Scientist: The target is a bacterial DUF2442 domain-containing protein: MLIDVVSVKTTPDFQLELAFQNGEQRRFDMRPLLTMRPWSRISSSQLFHRAKIAYGTVIWPGEIDIAPETLYDDSTPL

The starting design is a 74-residue minibinder: SLDEFIERNAKALREKYPGLSEKDAIKLVLAVRRELRNPGLPGDYSSGRYIGERRPDLAEIYDDLLEYMERANQ

Here is the predicted structure of the unmutated complex.
């Protein structure tokens, strides 16, 4: 299922609070990914909190993105 | 830039596959780009797996685009 993310907020403890195009709101824990490439490149608080929406998913500085299906499949409801 | 990369490749893909929507073309370009930039990621993070499972109608286009971009990058 190819699903769009429409909004993102970050938290101080490296969570993503997401709204999806289907109306669901979910929380995704980025901390396990911040130790692996490519997301280790945005593991600092300054870079992590610059997350934004582009092309239906979350993107960070350095053109680092993540599959929206990963965000949906591994998140929990808010 | 990412915007220029997506615009160029999605346009080229839609010229080859005229029935392909702009939204689907953009998603395919991004999925292939993720695969090429992040080789060796566990399958749970693989956009190719998601396409094969949820949009098998796009799987051949995904594979064609992946092969094309592998040649262009190498």

Colleague: All structures and binding effects here are predictions from assessing modelled interfaces, not measurements.

Scientist: Is the binder change R33->T + R54->Q + R55->Y harmful or helpful to the complex?

Colleague: Harmful, by prediction, so the starting design remains the parent, the one further swaps build on. In binder helix 2, R33 forms a salt bridge and a hydrogen bond with target E63, and the short threonine keeps neither. Q54 loses arginine's packing against target M1. Y55 retains contact with target L2 and newly engages M1, but apparently cannot compensate.

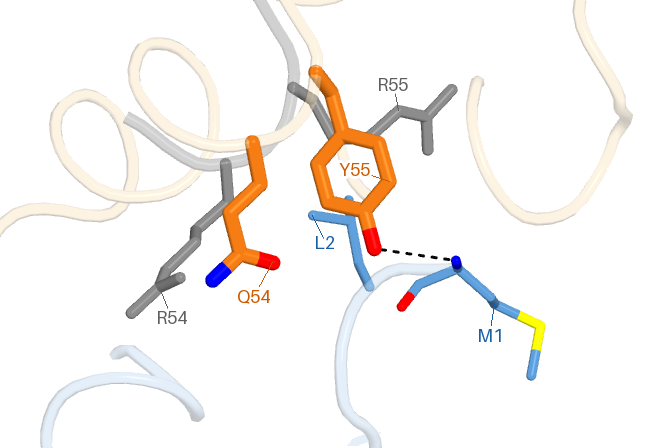
Binder swaps R55->Y and R54->Q near target M1 and L2, with old side chains gray, new ones orange and target residues blue. These views use one predicted model apiece and draw its polar contacts as dashes; only those that persist from model to model count as bonds in the text.

Scientist: Does L41->I + Y50->N + I51->V leave binding unchanged?

Colleague: Yes, predicted binding is about the same, and the parent stays. Isoleucine at loop position 41 rests against target W39 as leucine does, and I51 has little contact to lose. In helix 3, N50 gives up tyrosine's contacts with target A67, E69 and T70, while binder R33 gains a salt bridge to target D65. The tyrosine may therefore be dispensable.

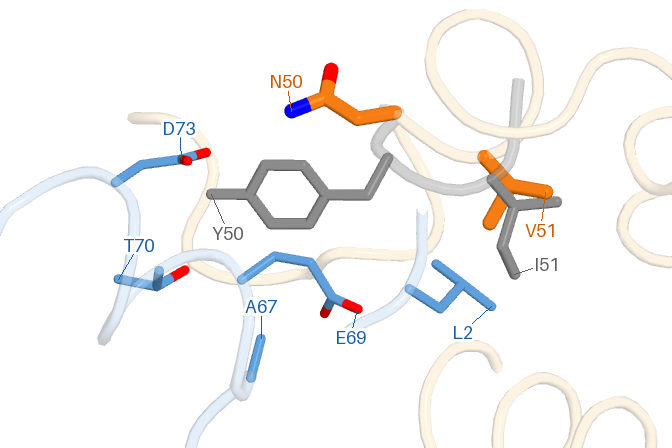
Binder swaps Y50->N and I51->V near target L2, A67, E69 and T70.

Scientist: Is binding preserved in the F5->E + Y50->K variant?

Colleague: Preserved and improved in the model, making this the new parent. K50 lies along target E69 and T70, and its positive tip pairs with target D73, a salt bridge tyrosine cannot form. That plausibly suits this acidic patch. Position 5 has no stable target contact before or after, though its swap could still contribute.

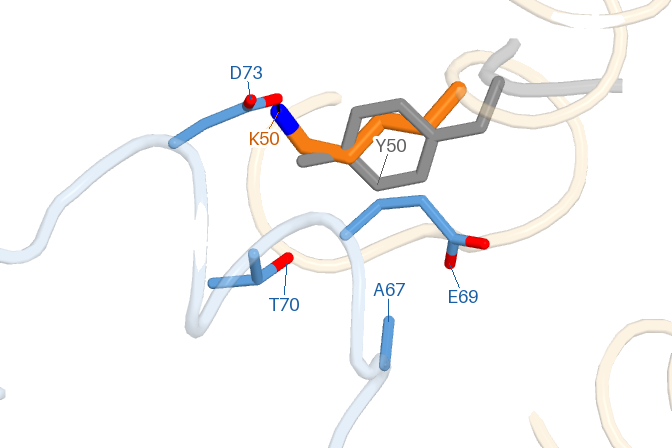
Binder swap Y50->K beside target A67, E69, T70 and D73.

Scientist: Describe the predicted binding consequence of K27->I + P42->Q.

Colleague: Decline. It is large, and both swaps are dropped. Isoleucine still touches target L2, but lacks the amino group with which K27, in helix 2, pairs with target D4 and bonds to the I3 backbone. Binder K23 also loses its hydrogen bond to target Q21. These losses seem to outweigh Q42's new contacts with target R37 and W39.

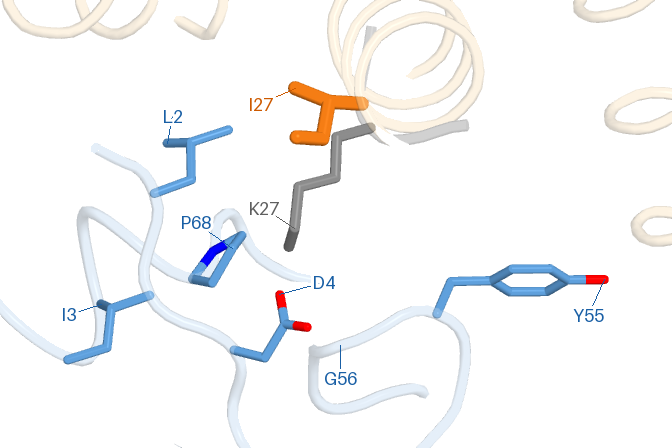
Binder swap K27->I near target L2, I3 and D4.

Scientist: Is R37->A + D44->R expected to keep, gain or lose binding?

Colleague: Likely to keep it, with no change of parent. A37 removes a positive charge near target R41, and R44 adds a salt bridge from the binder's loop to target D74. Both look useful, but binder P39 loses its backbone hydrogen bond to target R37, and binder K50 comes off target T70. The effects may cancel.

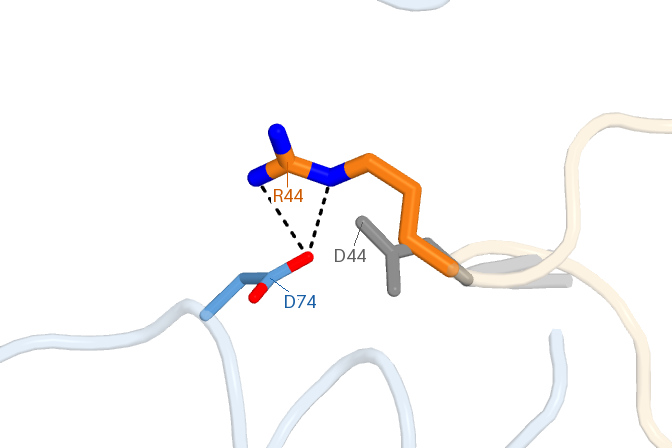
Binder swap D44->R beside target D74.

Scientist: Does D24->Y + K50->H help or harm the complex?

Colleague: It is predicted to help, and both swaps enter the parent. In helix 2, D24 only grazes target L2, whereas tyrosine packs against that leucine and hydrogen-bonds to its backbone. H50 gives up the salt bridge to target D73 but hydrogen-bonds to T70. The extra coverage of the leucine is a plausible cause, although this step does not separate the swaps.

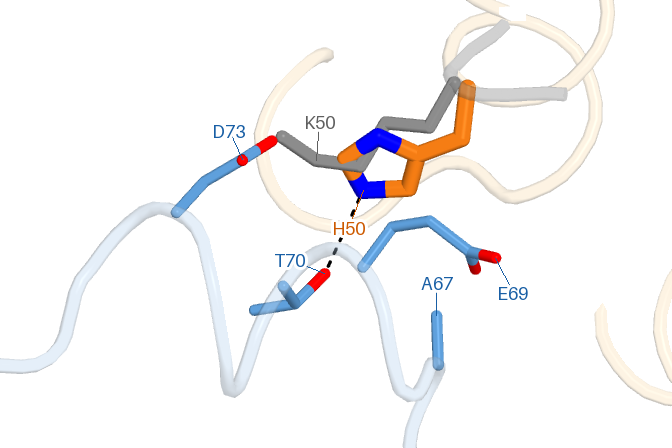
Binder swap K50->H near target E69, T70 and D73.

Scientist: Is binding unchanged by K23->D + R54->N?

Colleague: No, computed binding goes down, so the parent stands. K23 pairs with target D4 and hydrogen-bonds to Q21; aspartate instead sets one negative charge beside another. In helix 3, the shorter N54 loses arginine's packing against target I3 and E69 and its salt bridge to D73. Each swap removes a positive charge facing a target acid, which probably explains the drop.

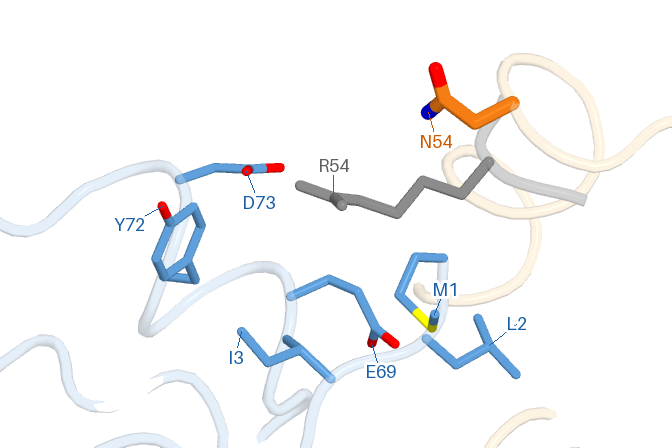
Binder swap R54->N near target I3, E69 and D73.

Scientist: Does K27->R + H50->K + E70->R preserve binding?

Colleague: It preserves and improves predicted binding, and all three are carried forward. R27 keeps lysine's contacts with target L2, I3 and D4, and adds packing against P68 and a salt bridge to E69. Arginine's broad charged group is well suited to spanning two acids. K50 restores the pairing with target D73, while binder position 70, in helix 4, makes no lasting target contact either way.

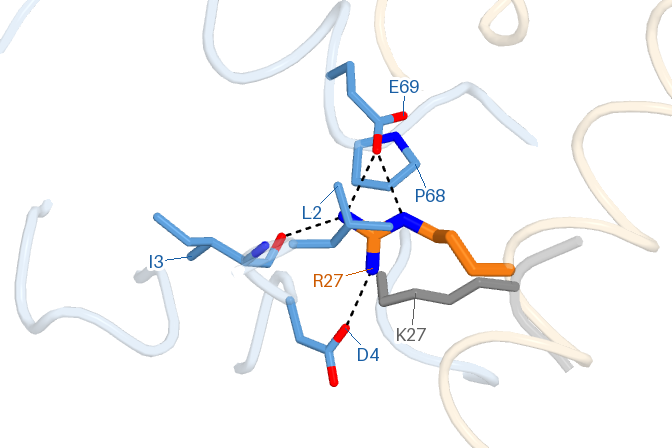
Binder swap K27->R among target L2, I3, D4, P68 and E69.

Scientist: What is predicted for binding with R34->E + K50->E?

Colleague: Decline. The fall is steep, and the parent is retained. In the parent, R34 lies against target D65, I66 and A67 and pairs with D65, while K50 pairs with target D73. Glutamates would probably repel both acids. The variant cannot be placed reliably on the target, however, so that reasoning rests on the old contacts alone.

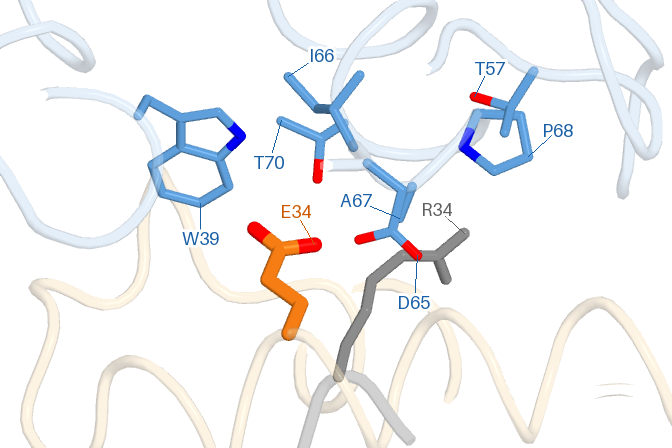
Binder swap R34->E near target D65, I66 and A67.

Scientist: Should Y24->D + R27->K keep, gain or lose binding?

Colleague: It is likely to lose binding, so Y24 and R27 stay. This step returns both positions to their starting residues. Aspartate gives up the packing and hydrogen bond at target L2, and lysine holds target D4 but no longer reaches P68 or E69. That supports the larger pair without showing which matters more.

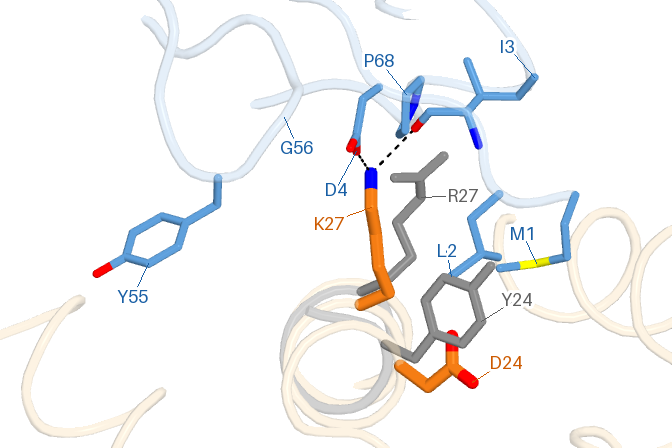
Binder swaps R27->K and Y24->D near target L2, I3, D4 and P68.

Scientist: Is N38->R + Y45->G + R54->N helpful or harmful?

Colleague: Very harmful in the prediction, and none is kept. From the binder's loop, Y45 covers target L33, M36 and T70; glycine only brushes T70 and may also loosen the loop. N54 loses contact with target L2, E69 and D73. R38 does reach target W39 as well as P38, but binder L41 leaves that tryptophan.

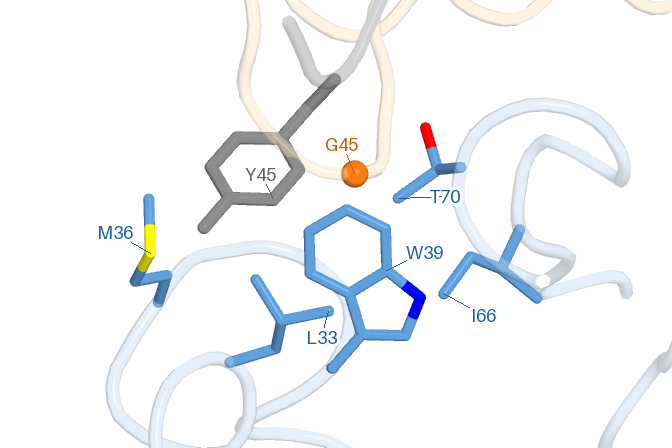
Binder swap Y45->G near target L33, M36, W39 and T70.

Scientist: Does I6->V + R27->K leave binding as it is?

Colleague: No, modelled binding goes down, and the parent holds. Valine is just one carbon smaller than I6, yet loses the contact with target Y55. Nearby in helix 1, binder L2 and D3 lose their hydrogen bonds to target E63 and Y55, respectively. K27 again misses target P68 and E69, so either site could be responsible.

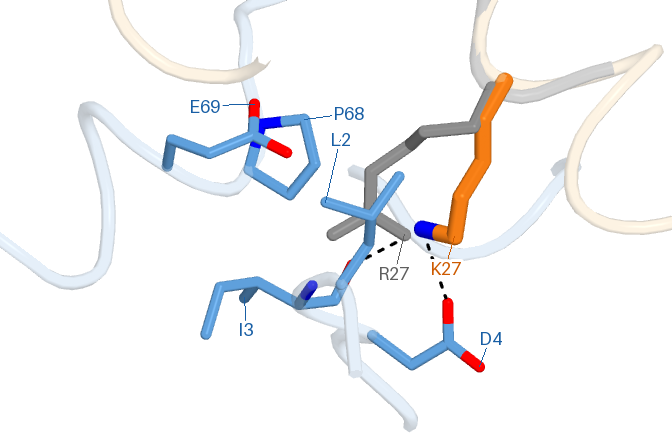
Binder swap R27->K near target D4, P68 and E69.

Scientist: Is binding preserved with D3->L + I6->Y?

Colleague: No, it is predicted to be reduced, and neither swap is adopted. Both new side chains touch target Y55, but leucine cannot reproduce D3's hydrogen bond to it. Binder L2 and R33 also lose their hydrogen bonds to target E63. Extra bulk here may shift helix 1 enough to disturb the polar contacts around it.

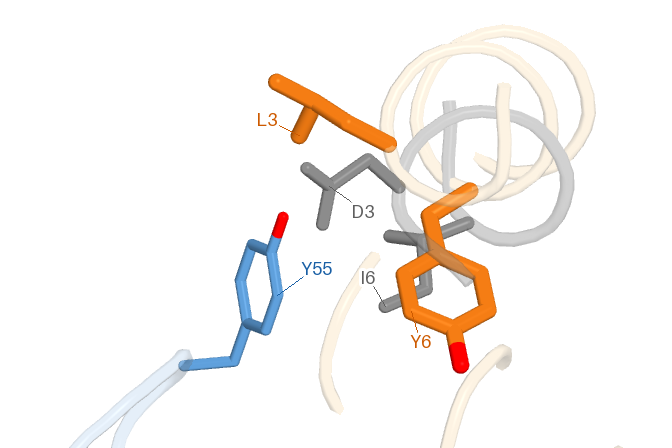
Binder swaps D3->L and I6->Y beside target Y55.

Scientist: Give a verdict on the expected effect of R27->E + K50->F on binding.

Colleague: Decline. The parent is unchanged. E27 still touches target L2, but puts a negative charge near D4 and E69, the two target acids that arginine bridges. F50 leans on target E69 and cannot pair with D73. The charge reversal is the likelier culprit, since an earlier step tolerates losing the lysine at 50.

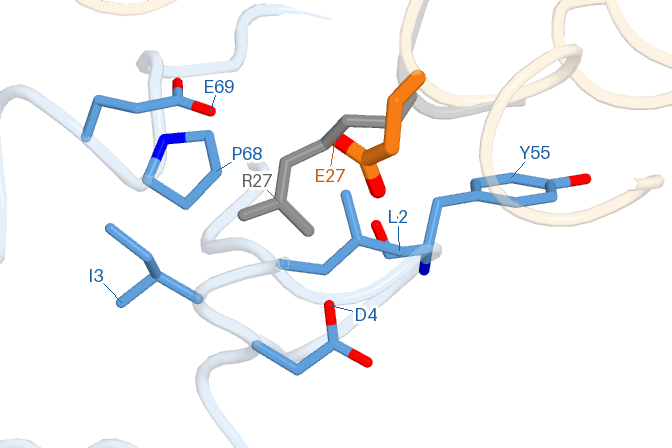
Binder swap R27->E near target L2, D4 and E69.

Scientist: Would L2->N + K50->L be expected to keep, gain or lose binding?

Colleague: Likely to keep it, without displacing the parent. Binder N2 stays against target E63, though the hydrogen bond from its backbone is gone. L50 lies along target E69 and T70 much as lysine's carbon chain does, without the salt bridge to D73. That particular bridge therefore seems optional, perhaps because binder R54 pairs with the same acid.

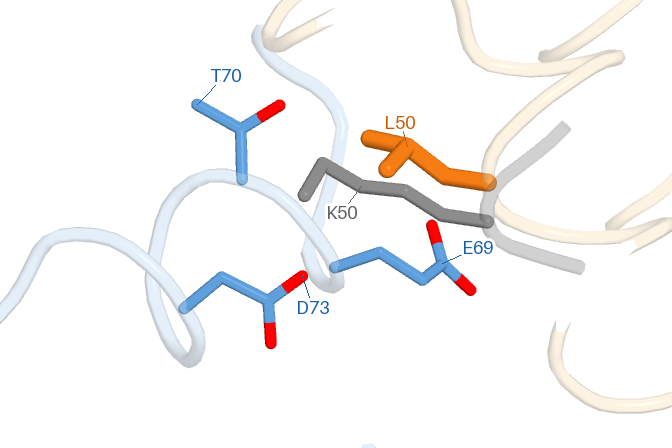
Binder swap K50->L beside target E69, T70 and D73.

Scientist: Does S1->H + R33->Y harm or help the complex?

Colleague: It harms predicted binding and is set aside. S1 scarcely meets target E63, and histidine finds no stable contact. Y33 loses both the salt bridge to target E63 and the hydrogen bond to its backbone, and binder L2 loses its bond to that glutamate too. As with threonine at 33, weaker engagement of the glutamate is a reasonable explanation.

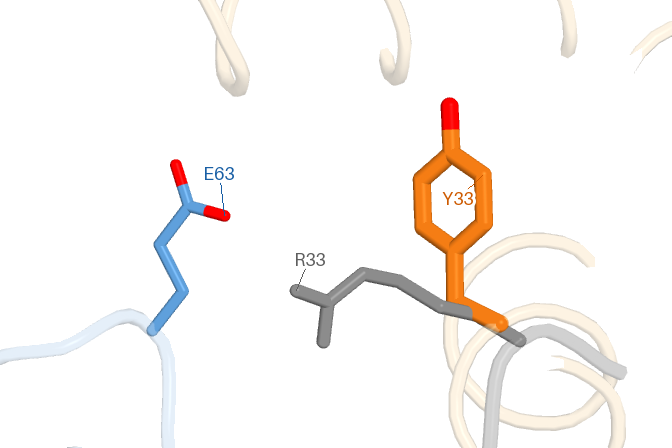
Binder swap R33->Y beside target E63.

Scientist: Does binding stay the same with R34->L + Y45->Q?

Colleague: No, it goes down sharply in the model, so the parent remains. L34 only skims the surface where arginine packs and pairs with target D65. Q45 keeps target L33 but loses M36 and T70. Binder R33 picks up a salt bridge to target D65 without rescuing the design, which suggests that the lost packing matters as well as charge.

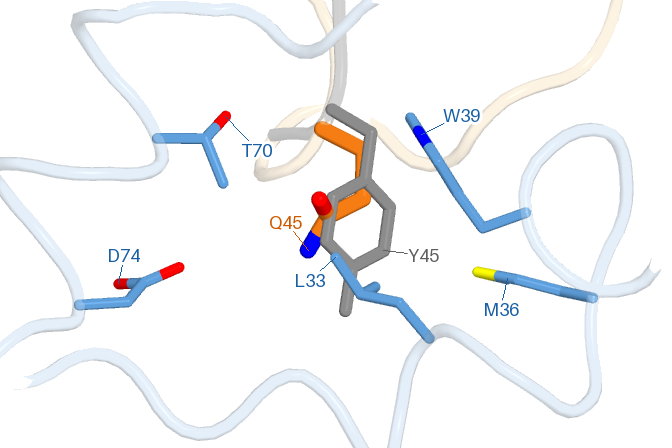
Binder swap Y45->Q near target L33, M36 and T70.

Scientist: Is binding preserved in the I26->Q + L58->G variant?

Colleague: No, predicted binding is greatly reduced, and the swaps are discarded. Their direct contacts do not explain it: Q26 still rests on target Y55, and L58 hardly reaches target L2. Glycine in helix 4 and a polar residue in helix 2 might unsettle the binder's fold, which would fit the contacts lost at binder Y24, Y45 and K50.

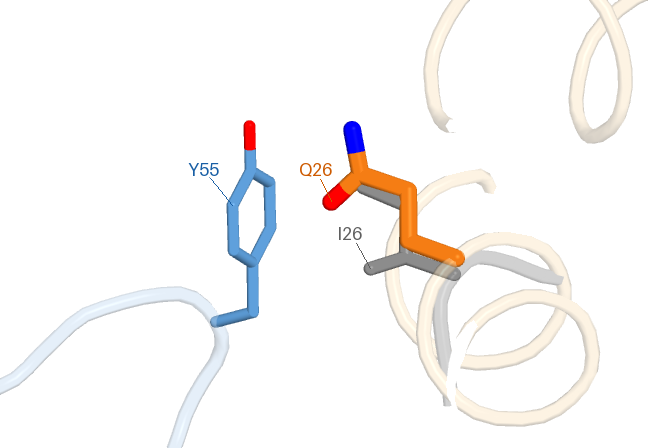
Binder swap I26->Q beside target Y55.

Scientist: Which design comes out best overall?

Colleague: The one carrying F5->E + D24->Y + K27->R + Y50->K + E70->R, which has a confidently modelled interface and is predicted to bind far better than the start: SLDEEIERNAKALREKYPGLSEKYAIRLVLAVRRELRNPGLPGDYSSGRKIGERRPDLAEIYDDLLEYMRRANQ

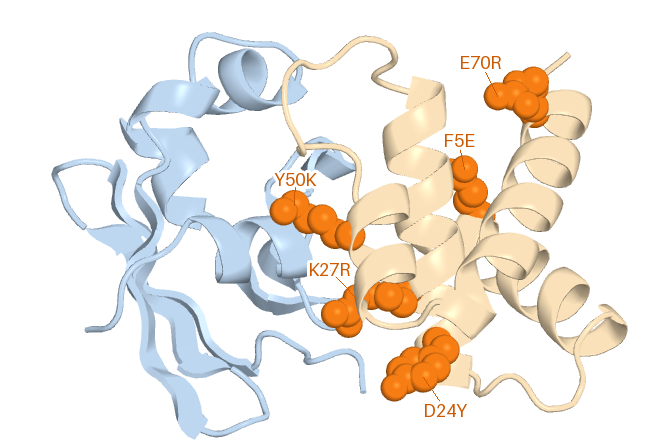
The whole final complex, with the target pale blue, the binder pale orange and side chains that differ from the start as orange spheres.

Scientist: What does this target want from a binder?

Colleague: The predictions favor long, positive side chains facing its acids, though the swaps come in groups and individual roles are inferred. Binder R27 spans target D4 and E69, binder K23 also meets D4, and binder R33, R34 and R54 pair with target E63, D65 and D73, respectively.

They also favor aromatic or hydrophobic packing around those charges: binder Y24 on target L2, binder Y45 across target L33, M36 and T70, and binder I6, I26 and L30 around target Y55, with binder D3 supplying a hydrogen bond. Binder position 50 is more forgiving, with leucine serving about as well as lysine, and an added salt bridge, as at 44, need not bring a gain.

The changes to avoid, on these predictions, are acids facing the target's acids, uncharged replacements for the key arginines, smaller residues at binder 6, 24 or 45, extra bulk at 3 and 6, and glycine or polar substitutes for helical hydrophobic residues such as the binder's L58 and I26.